# Shaping a nanobody against the phosphatase SixA

A methionine sat on a helix of the target, its flexible, hydrophobic side chain set among arginines and alanines. That helix, the loop after it and the neighboring strands formed the binding site. The target was phosphohistidine phosphatase SixA from a Gammaproteobacteria bacterium, and the binder was a nanobody of 124 residues.

Target sequence: MKLYVLRHGAAEPLALSDAARRLTPRGEAEVRAVALACAQRLAGLQRIVTSPYQRARQTAAELMRTLNFAGELLVEAALTPAGDAGQVATLIDALGGETLLVSHQPLVGELLCYLTDREDLASMDTANLAALDITACARGGARLLWLQRPPG

Starting nanobody: QVQLQESGGGLVQTGGSLRLSCKASGRTFSIALMAWSRQAPGKQREFVASINPLVDYEYYSGSVKGRFTVSRDNAKETVYLQMNDLKPEDSAVYYCAASERAVVTPGTVRADYWGRGTQVTVSS

Backbone model:
């Protein structure tokens, strides 16, 4: 089973709250570029699950628009920056099917490290997209297939 | 719990334009997925367009992309379908639809609530 983990695009540093911070134009462009580069590899995608934070929702929208995505979209508080990797793994297991998560550091790094049992995967820059092959939704139950950074 | 009322249908010549409206009332309009579907006589209902308020994502069927635009006005609790460059094959009863769930499935004709429909007829 394939799982994709996307860190939101570059965001404005200031807003009325952290949850309200929006993508920059550069962040939008980077997400669009990553989506285009991965379009064939994402062709089987069934579901996108995003954090409720504005920058994650904007990232999901840019991804969906670029891919002309027609699958399911969920909004889950479990994907906020303070989320727990183990709880996210439980959510993925319950959902089933090929899923892309849009989330934040430190959670995306913690999740990659948890699922692969590898400490060297903690670093995820904005608009980075990791693909995992999941055999179990538990510590060490996945392997990294590839990591895509924004081209250019 | 959500009630939908379509308007704006009518007779128009090929190449013409119409704007459909769907006024929604009931629970939280601002979080509902809103969609347009259509059904021509003797055919199955088909998806036209949808708009997701959670991510501001508009999705169109291939047959209408580039010609139709879906939009929302949250203050008026209304969804619009602007139809340009109309063709005879666009003739159908157009239905407004809504789904309350956070789960969004653009491109389908499944929804929790449906309006009664409004007729669009495009003459040659």
């Amino acid at each position: 089973m394939k799982l994709y983990v996307l860190r939101h695009g570059a965001a404005e540093p200031l807003a009325l709250s952290d949850a309200a911070r929006r993508l920059t134009p550069r962040g939008e462009a980077e997400v669009r570029a990553v989506a285009l580069a991965c379009a064939q590899r994402l062709a089987g995608l069934q579901r996108i699950v995003t954090s409720p934070y504005q920058r994650a929702r904007q990232t999901a929208a840019e991804l969906m628009r670029t891919l002309n995505f027609a699958g399911e979209l969920l909004v889950e508080a479990a994907l906020t920056p303070a989320g727990d990797a183990g709880q996210v793994a439980t959510l993925i297991d319950a959902l089933g099917g090929e899923t892309l998560l849009v989330s934040h550091q430190p959670l995306v790094g913690e999740l990659l490290c948890y699922l692969t049992d590898r400490e060297d995967l903690a670093s995820m820059d904005t608009a980075n997209l990791a693909a995992l092959d999941i055999t179990a939704c538990a510590r060490g139950g996945a392997r990294l297939l590839w990591l895509q950074r924004p081209p250019g | 719990q959500v009630q939908l009322q379509e308007s704006g249908g009518g007779l128009v010549q090929t190449g013409g334009s119409l704007r459909l409206s769907c006024k929604a009332s009931g629970r939280t309009f601002s979080i509902a997925l809103m969609a347009w579907s259509r059904q021509a006589p003797g055919k199955q209902r088909e998806f036209v367009a949808s708009i997701n308020p959670l991510v501001d994502y508009e999705y169109y069927s291939g047959s209408v992309k580039g010609r139709f635009t879906v939009s929302r006005d949250n203050a008026k609790e209304t969804v619009y379908l602007q139809m340009n460059d109309l063709k005879p094959e666009d003739s159908a009863v157009y239905y407004c639809a809504a789904s309350e769930r956070a789960v969004v499935t653009p491109g389908t004709v499944r929804a929790d609530y449906w309006g009664r429909g409004t007729q669009v007829t495009v003459s040659s």

Every structure and outcome described here came from computation, and none from measurement. Numbering runs sequentially along each chain rather than following an antibody scheme.

Of the nanobody's three binding loops, CDR2 made most of the starting contacts. Its Tyr57 lay against that methionine, target Met64, and against target Arg65, while its Leu54 and Val55 met target Arg57, Leu73 and Val75. CDR3 touched target Ala70 and Glu72. Each mutant was made from, and compared with, the best design so far, called the baseline.

## CDR2 along the target's helix and strand

The first mutant combined N52I and L54E in CDR2 with V103Y in CDR3, and was predicted to bind far better. Ile52 rested against target Leu73, which the asparagine had only grazed. Glu54 kept the leucine's contact with target Val75 and its backbone hydrogen bond to target Arg57, and Tyr103 covered target Gly71 as well as Glu72. The added packing may have outweighed the loss of binder Tyr57's two hydrogen bonds and Tyr59's contact with target Ala70, but no single mutation could be credited. All three entered the baseline.

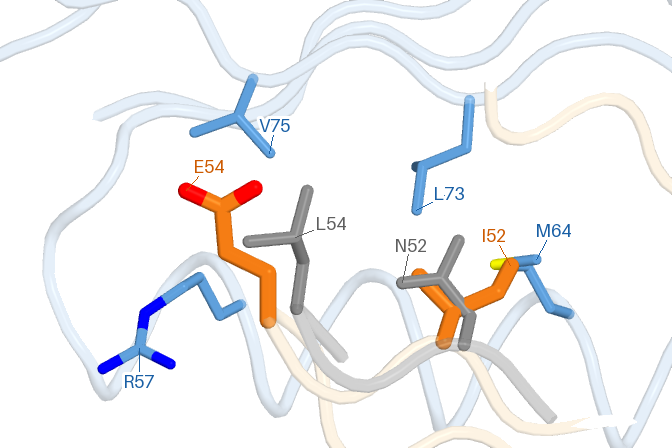
L54E and N52I, with old side chains in gray, new ones in orange, and target Arg57, Met64, Leu73 and Val75 in blue. The close-ups each come from a single predicted structure, whose polar contacts are dashed; the text goes by what most predictions agree on, which may be fewer bonds.

With Y57H in CDR2, predicted binding was far worse, and the tyrosine stayed. It had lain against target Met64 and Arg65, whereas the histidine mutant could not be placed reliably on the target. A smaller, more polar ring may have covered the methionine and the arginine's hydrocarbon stem poorly.

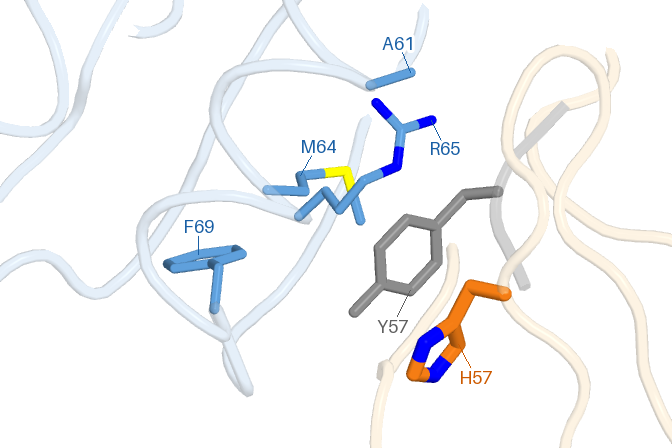
Y57H beside target Ala61, Met64, Arg65 and Phe69.

P53W, also in CDR2, was predicted to bind better and was carried forward. Neither proline nor tryptophan touched the target consistently. Elsewhere, binder Tyr57 gained packing against target Phe69 and a hydrogen bond to its backbone, and binder Val104 met target Ala70. The benefit therefore looked indirect, perhaps because removing proline's backbone constraint let the loop settle differently.

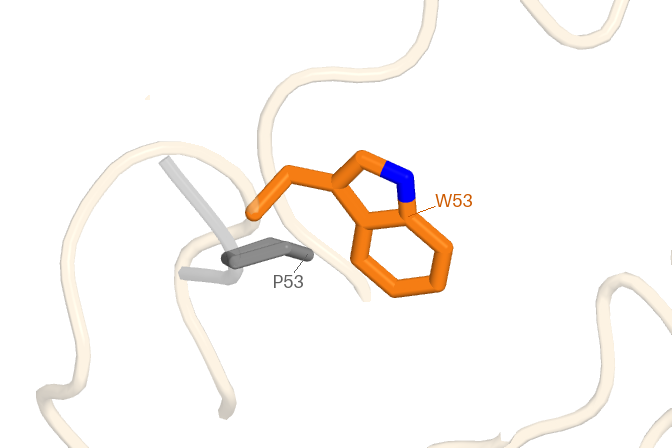
P53W, with no target residue close enough to be drawn.

## Where CDR2 and CDR3 flanked the target's loop

A mutant carrying D56Q and Y57E in CDR2 and R101N in CDR3 was predicted to bind far worse, and was dropped. In the baseline, Asp56's backbone bonded to target Arg65, Tyr57 engaged target Met64, Arg65 and Phe69, and Arg101 formed a salt bridge with target Glu72. No dependable arrangement emerged for the mutant. Losing the aromatic ring or the charge pair could have been responsible, but the effects were not separable.

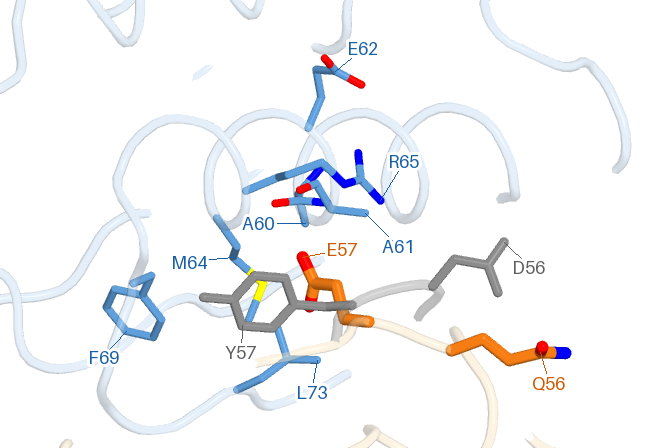
Y57E and D56Q, overlaid on the earlier pose, near target residues including Met64, Arg65 and Phe69.

Combining Y59E in CDR2 with V104A and P106W in CDR3 also made predicted binding far worse, leaving the baseline unchanged. All three original residues had touched target Ala70, with Tyr59 extending over target Asn68 and Phe69. The mutant's position was uncertain. Adding a charge, shrinking one side chain and enlarging another may together have spoiled the fit around this short target loop.

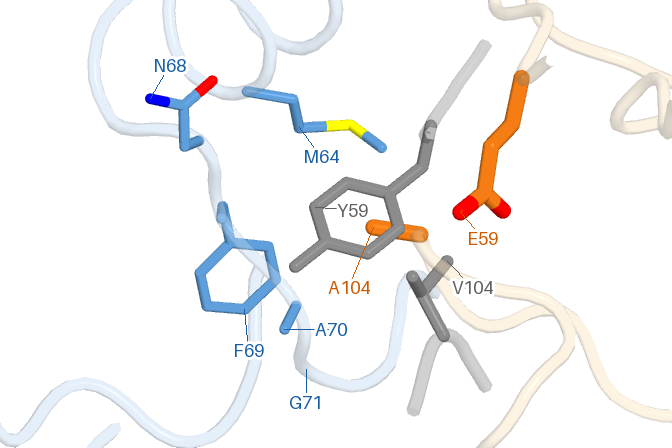
V104A and Y59E with target Met64, Asn68, Phe69, Ala70 and Gly71.

V55I in CDR2, together with Y103I and V104F in CDR3, was predicted to bind worse and was not kept. Ile55 added a contact with target Ala61, but Ile103 no longer covered target Gly71, and Phe104 lost the packing on target Ala70 while keeping its backbone bond to Gly71. Binder Asp56 and Tyr57 also lost their hydrogen bonds to target Arg65 and Phe69, respectively. Extra hydrophobic contact on the helix apparently did not repay these scattered losses.

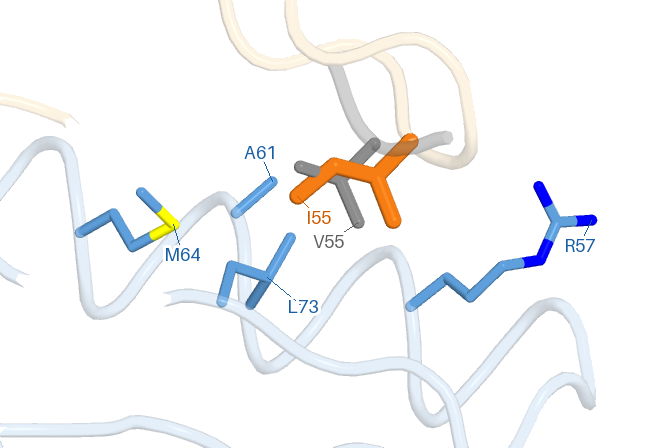
V55I among target Arg57, Ala61, Met64 and Leu73.

On its own, R101L in CDR3 gave far worse predicted binding, so the arginine remained. Leucine could not replace the salt bridge to target Glu72, and the mutant had no well-defined placement. This single mutation suggested that the charge pair helped hold CDR3 on the strand.

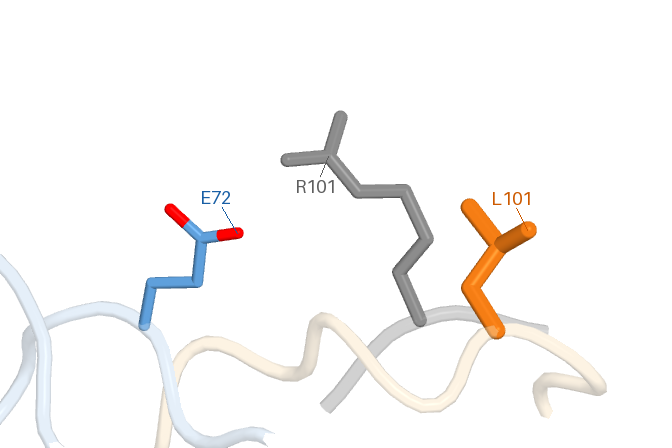
R101L opposite target Glu72.

## Around target Arg57 and the neighboring strand

The CDR2 mutation I52T was predicted to bind better, and it joined the baseline. Threonine only brushed target Met64 and Leu73, where isoleucine had packed against the latter, and the nanobody shifted. In CDR1, the backbones of Phe29 and Ile31 now bonded to target Arg57, and Ala32 met target Leu73. Binder Glu54 gave up its contacts, and Val55 left target Leu73. A smaller, more polar residue may have allowed a better overall seating despite making less contact itself.

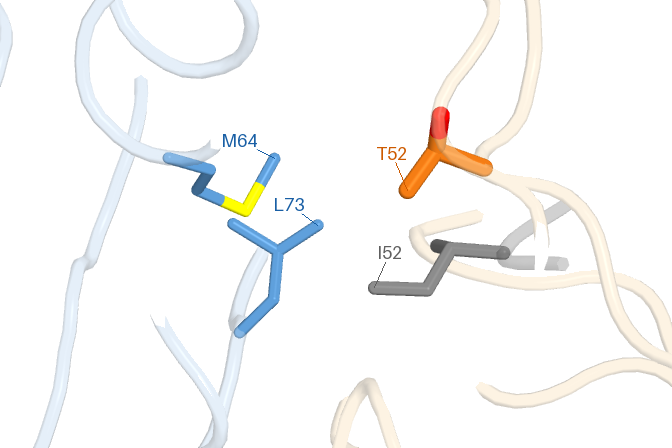
I52T next to target Met64 and Leu73.

R101K in CDR3 was predicted to bind far worse and was discarded. Arginine had paired with target Glu72 and lain against it and Leu74, despite the like charge of target Arg47 nearby. Lysine made no lasting contact, and the nanobody moved, losing the new CDR1 contacts. Positive charge alone seemed insufficient: arginine's longer reach and flat group of several hydrogen-bond donors probably mattered.

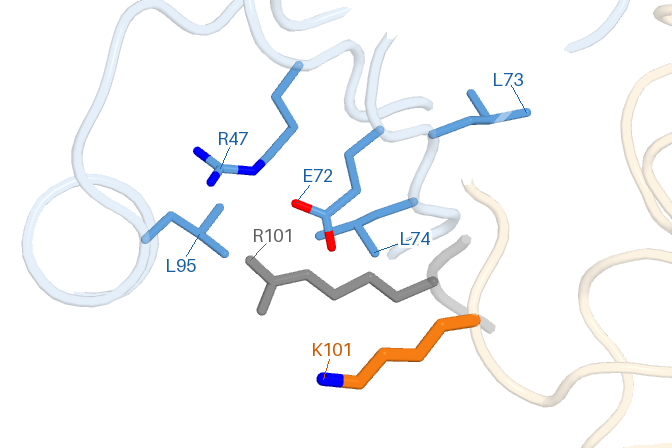
R101K with target Arg47, Glu72, Leu73, Leu74 and Leu95.

After W53D in CDR2, predicted binding was about the same, and the baseline kept its tryptophan. That residue had only skimmed target Arg57, and aspartate had no regular partner. The nanobody shifted, trading its CDR1 contacts for those of Thr52 with target Leu73 and Glu54 with target Arg57 and Val75. That such different side chains performed alike fitted the idea that the earlier gain came from removing proline.

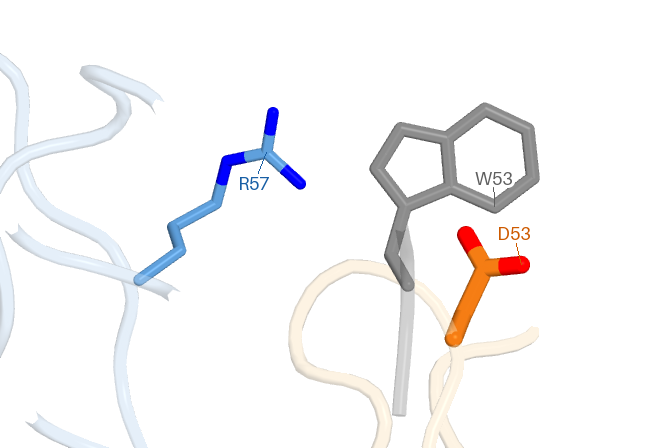
W53D near target Arg57.

For V55W in CDR2, the prediction was far worse binding, so valine was retained. It had nestled against Arg57, Gln58 and Ala61 on the target helix, and no trustworthy complex was obtained with tryptophan. The large double ring was probably too bulky for so close an approach.

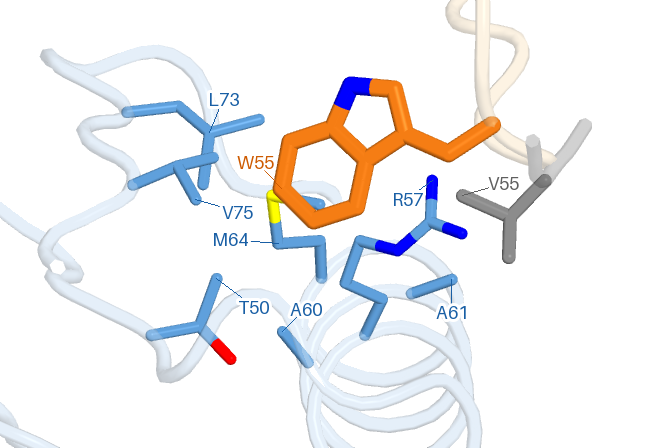
V55W amid target residues including Arg57, Ala60, Ala61, Met64 and Leu73.

I31Y in CDR1 was likewise predicted to bind far worse and was set aside. Tyrosine reached target Val75, but the backbone bonds from binder positions 29 and 31 to target Arg57 disappeared, as did Ala32's packing on target Leu73 and Val75. The larger ring may have displaced CDR1, and renewed contacts from binder Glu54 and Val55 evidently did not compensate.

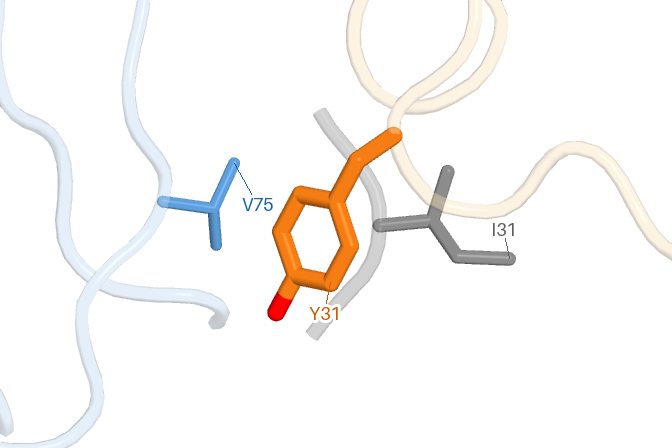
I31Y beside target Val75.

T108P, late in CDR3, was predicted to bind better and became part of the baseline. Neither residue held a contact with the target. The nanobody shifted, releasing the CDR1 contacts while Thr52 met target Leu73 and Glu54 returned to target Arg57 and Val75. A similar exchange had brought no gain with W53D, so these contacts did not explain the result. Proline may have stiffened CDR3 in a useful shape.

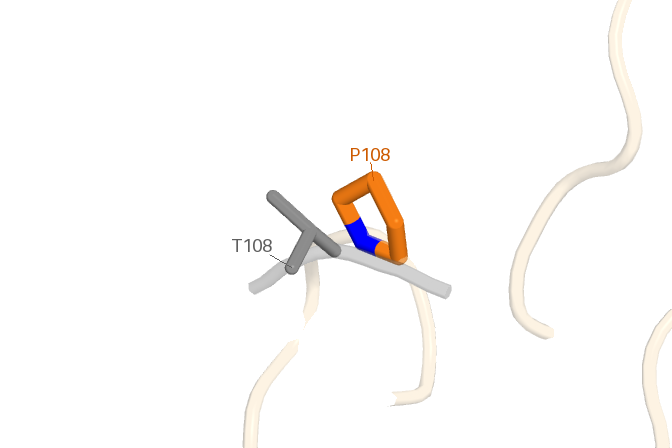
T108P, with the old binder laid onto the new pose and no target residue near enough to be drawn.

## From target Arg65 to Glu72

The mutant with E58T in CDR2 was predicted to bind worse, and the glutamate stayed. It had formed a salt bridge with target Arg65, whereas the short, neutral threonine found no stable partner. Binder Val55 also lost touch with target Ala60. The result suggested that an acidic side chain suited this positively charged end of the helix.

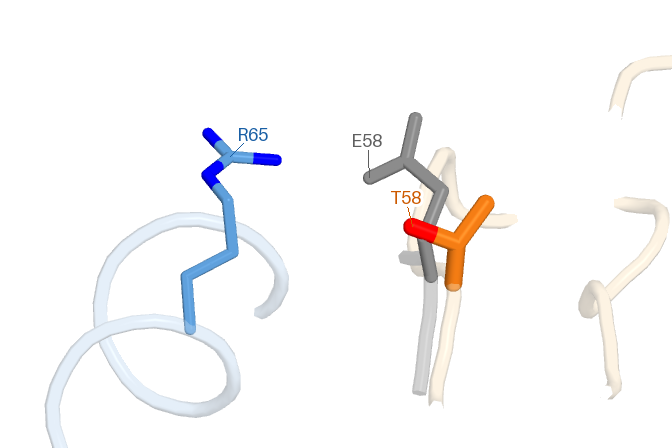
E58T facing target Arg65.

Tested alone, V104A in CDR3 made predicted binding far worse and was not adopted. Valine had sat against target Ala70 and shared a backbone-to-backbone hydrogen bond with target Gly71. Alanine could in principle make that bond, yet the mutant had no reliable position. Valine's branched side chain may have both filled space and favored the extended backbone needed for pairing.

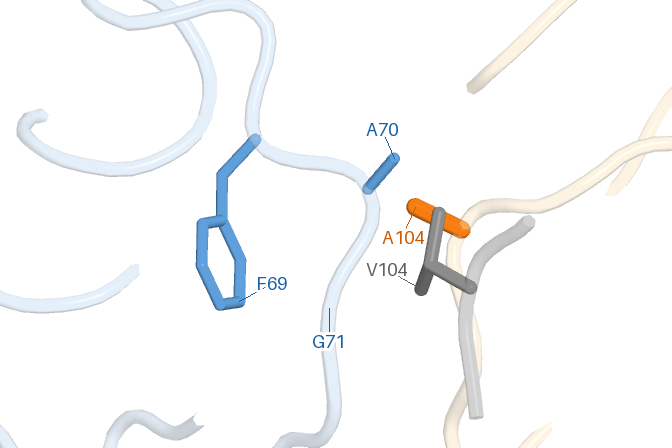
V104A alongside target Phe69, Ala70 and Gly71.

E54H and D56T in CDR2, joined by R101N in CDR3, produced a mutant predicted to bind far worse, and none was kept. Glu54 and Asp56 had bonded through their backbones to target Arg57 and Arg65, and Arg101 had paired with target Glu72. The new complex was too uncertain to interpret. Losing the arginine was a plausible cause, given the single mutations there, although the other two could have contributed.

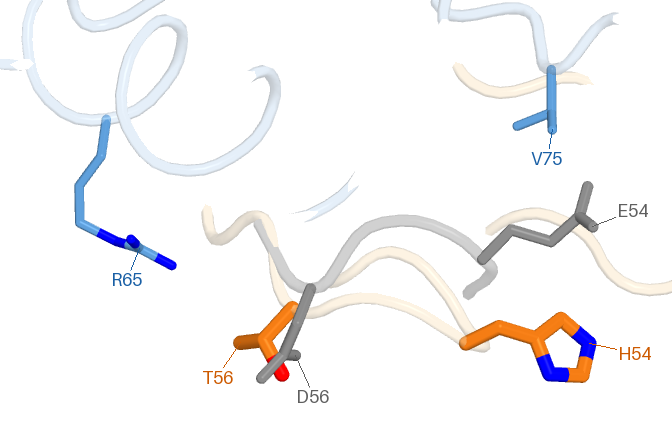
E54H and D56T, overlaid on the earlier pose, with target Arg65 and Val75.

Y57W in CDR2 was predicted to bind far worse, so the baseline stood. Tyrosine had packed against target Met64, Arg65 and Phe69 while hydrogen-bonding to the backbones of Met64 and Phe69. Tryptophan, bulkier and lacking the hydroxyl, yielded no convincing placement. Together with the histidine mutant, this implied that aromatic character alone was not enough.

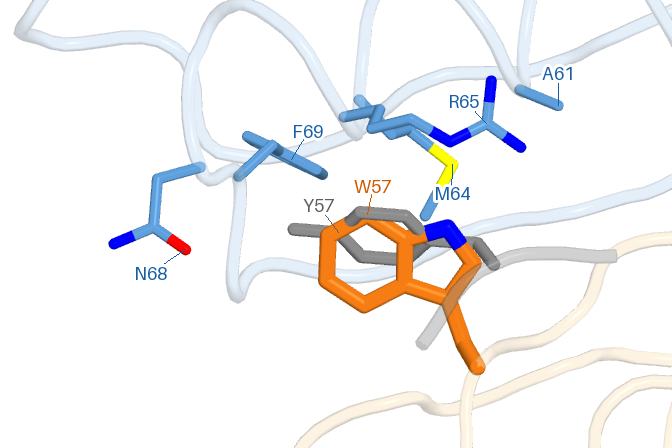
Y57W among target Ala61, Met64, Arg65, Asn68 and Phe69.

With Y103H in CDR3, the nanobody was predicted to bind worse, and tyrosine was kept. Histidine still touched target Gly71 and Glu72, but binder Ala102 lost its packing on target Leu73, Val55 left target Ala60, and Glu58 lost its salt bridge to target Arg65. The larger ring may have helped seat both loops, though the local contacts did not show how.

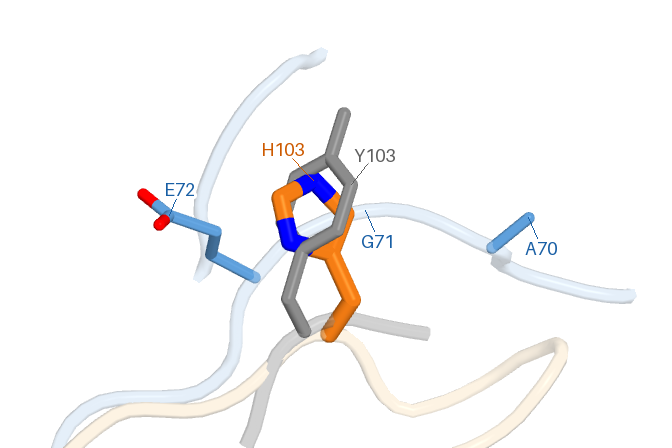
Y103H against target Ala70, Gly71 and Glu72.

## The interface as a whole

The best design was the baseline established by T108P. It differed from the start by N52T, P53W, L54E, V103Y and T108P, had a confidently modelled interface, and was predicted to bind far better than the starting nanobody.

Final nanobody: QVQLQESGGGLVQTGGSLRLSCKASGRTFSIALMAWSRQAPGKQREFVASITWEVDYEYYSGSVKGRFTVSRDNAKETVYLQMNDLKPEDSAVYYCAASERAYVTPGPVRADYWGRGTQVTVSS

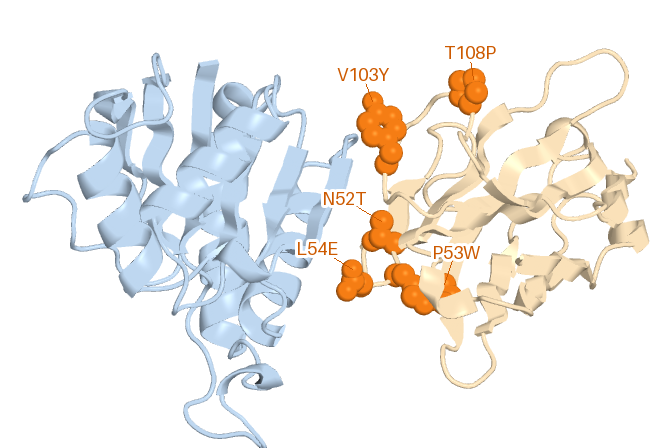
The final complex, with the target in pale blue, the binder in pale orange and side chains that differ from the start as orange spheres.

Along the target helix, the predictions favored tyrosine at binder position 57, packing on target Met64 and bonding to the nearby backbone, and an acidic residue at 58 opposite target Arg65. They favored compact residues near target Leu73, namely binder Val55 and Thr52. Binder positions 54 and 56 supplied backbone bonds to the helix's two arginines, and Tyr59 covered the target loop, but none of these three was tested alone.

In CDR3, the predictions favored arginine at 101 for target Glu72, tyrosine at 103 over target Gly71 and Glu72, and valine at 104 against target Ala70, with the backbones of binder Ala102 and Val104 paired to the target's. Away from direct contact, they preferred proline at 108, and either tryptophan or aspartate in place of proline at 53.

The changes to avoid, by these predictions, were large aromatic rings at binder positions 31 and 55, shrinking Val104, and removing Glu58's charge. Even chemically similar replacements for binder Tyr57 and Arg101 were predicted to bind far worse, suggesting that this site selected for side-chain geometry as well as charge and hydrophobicity.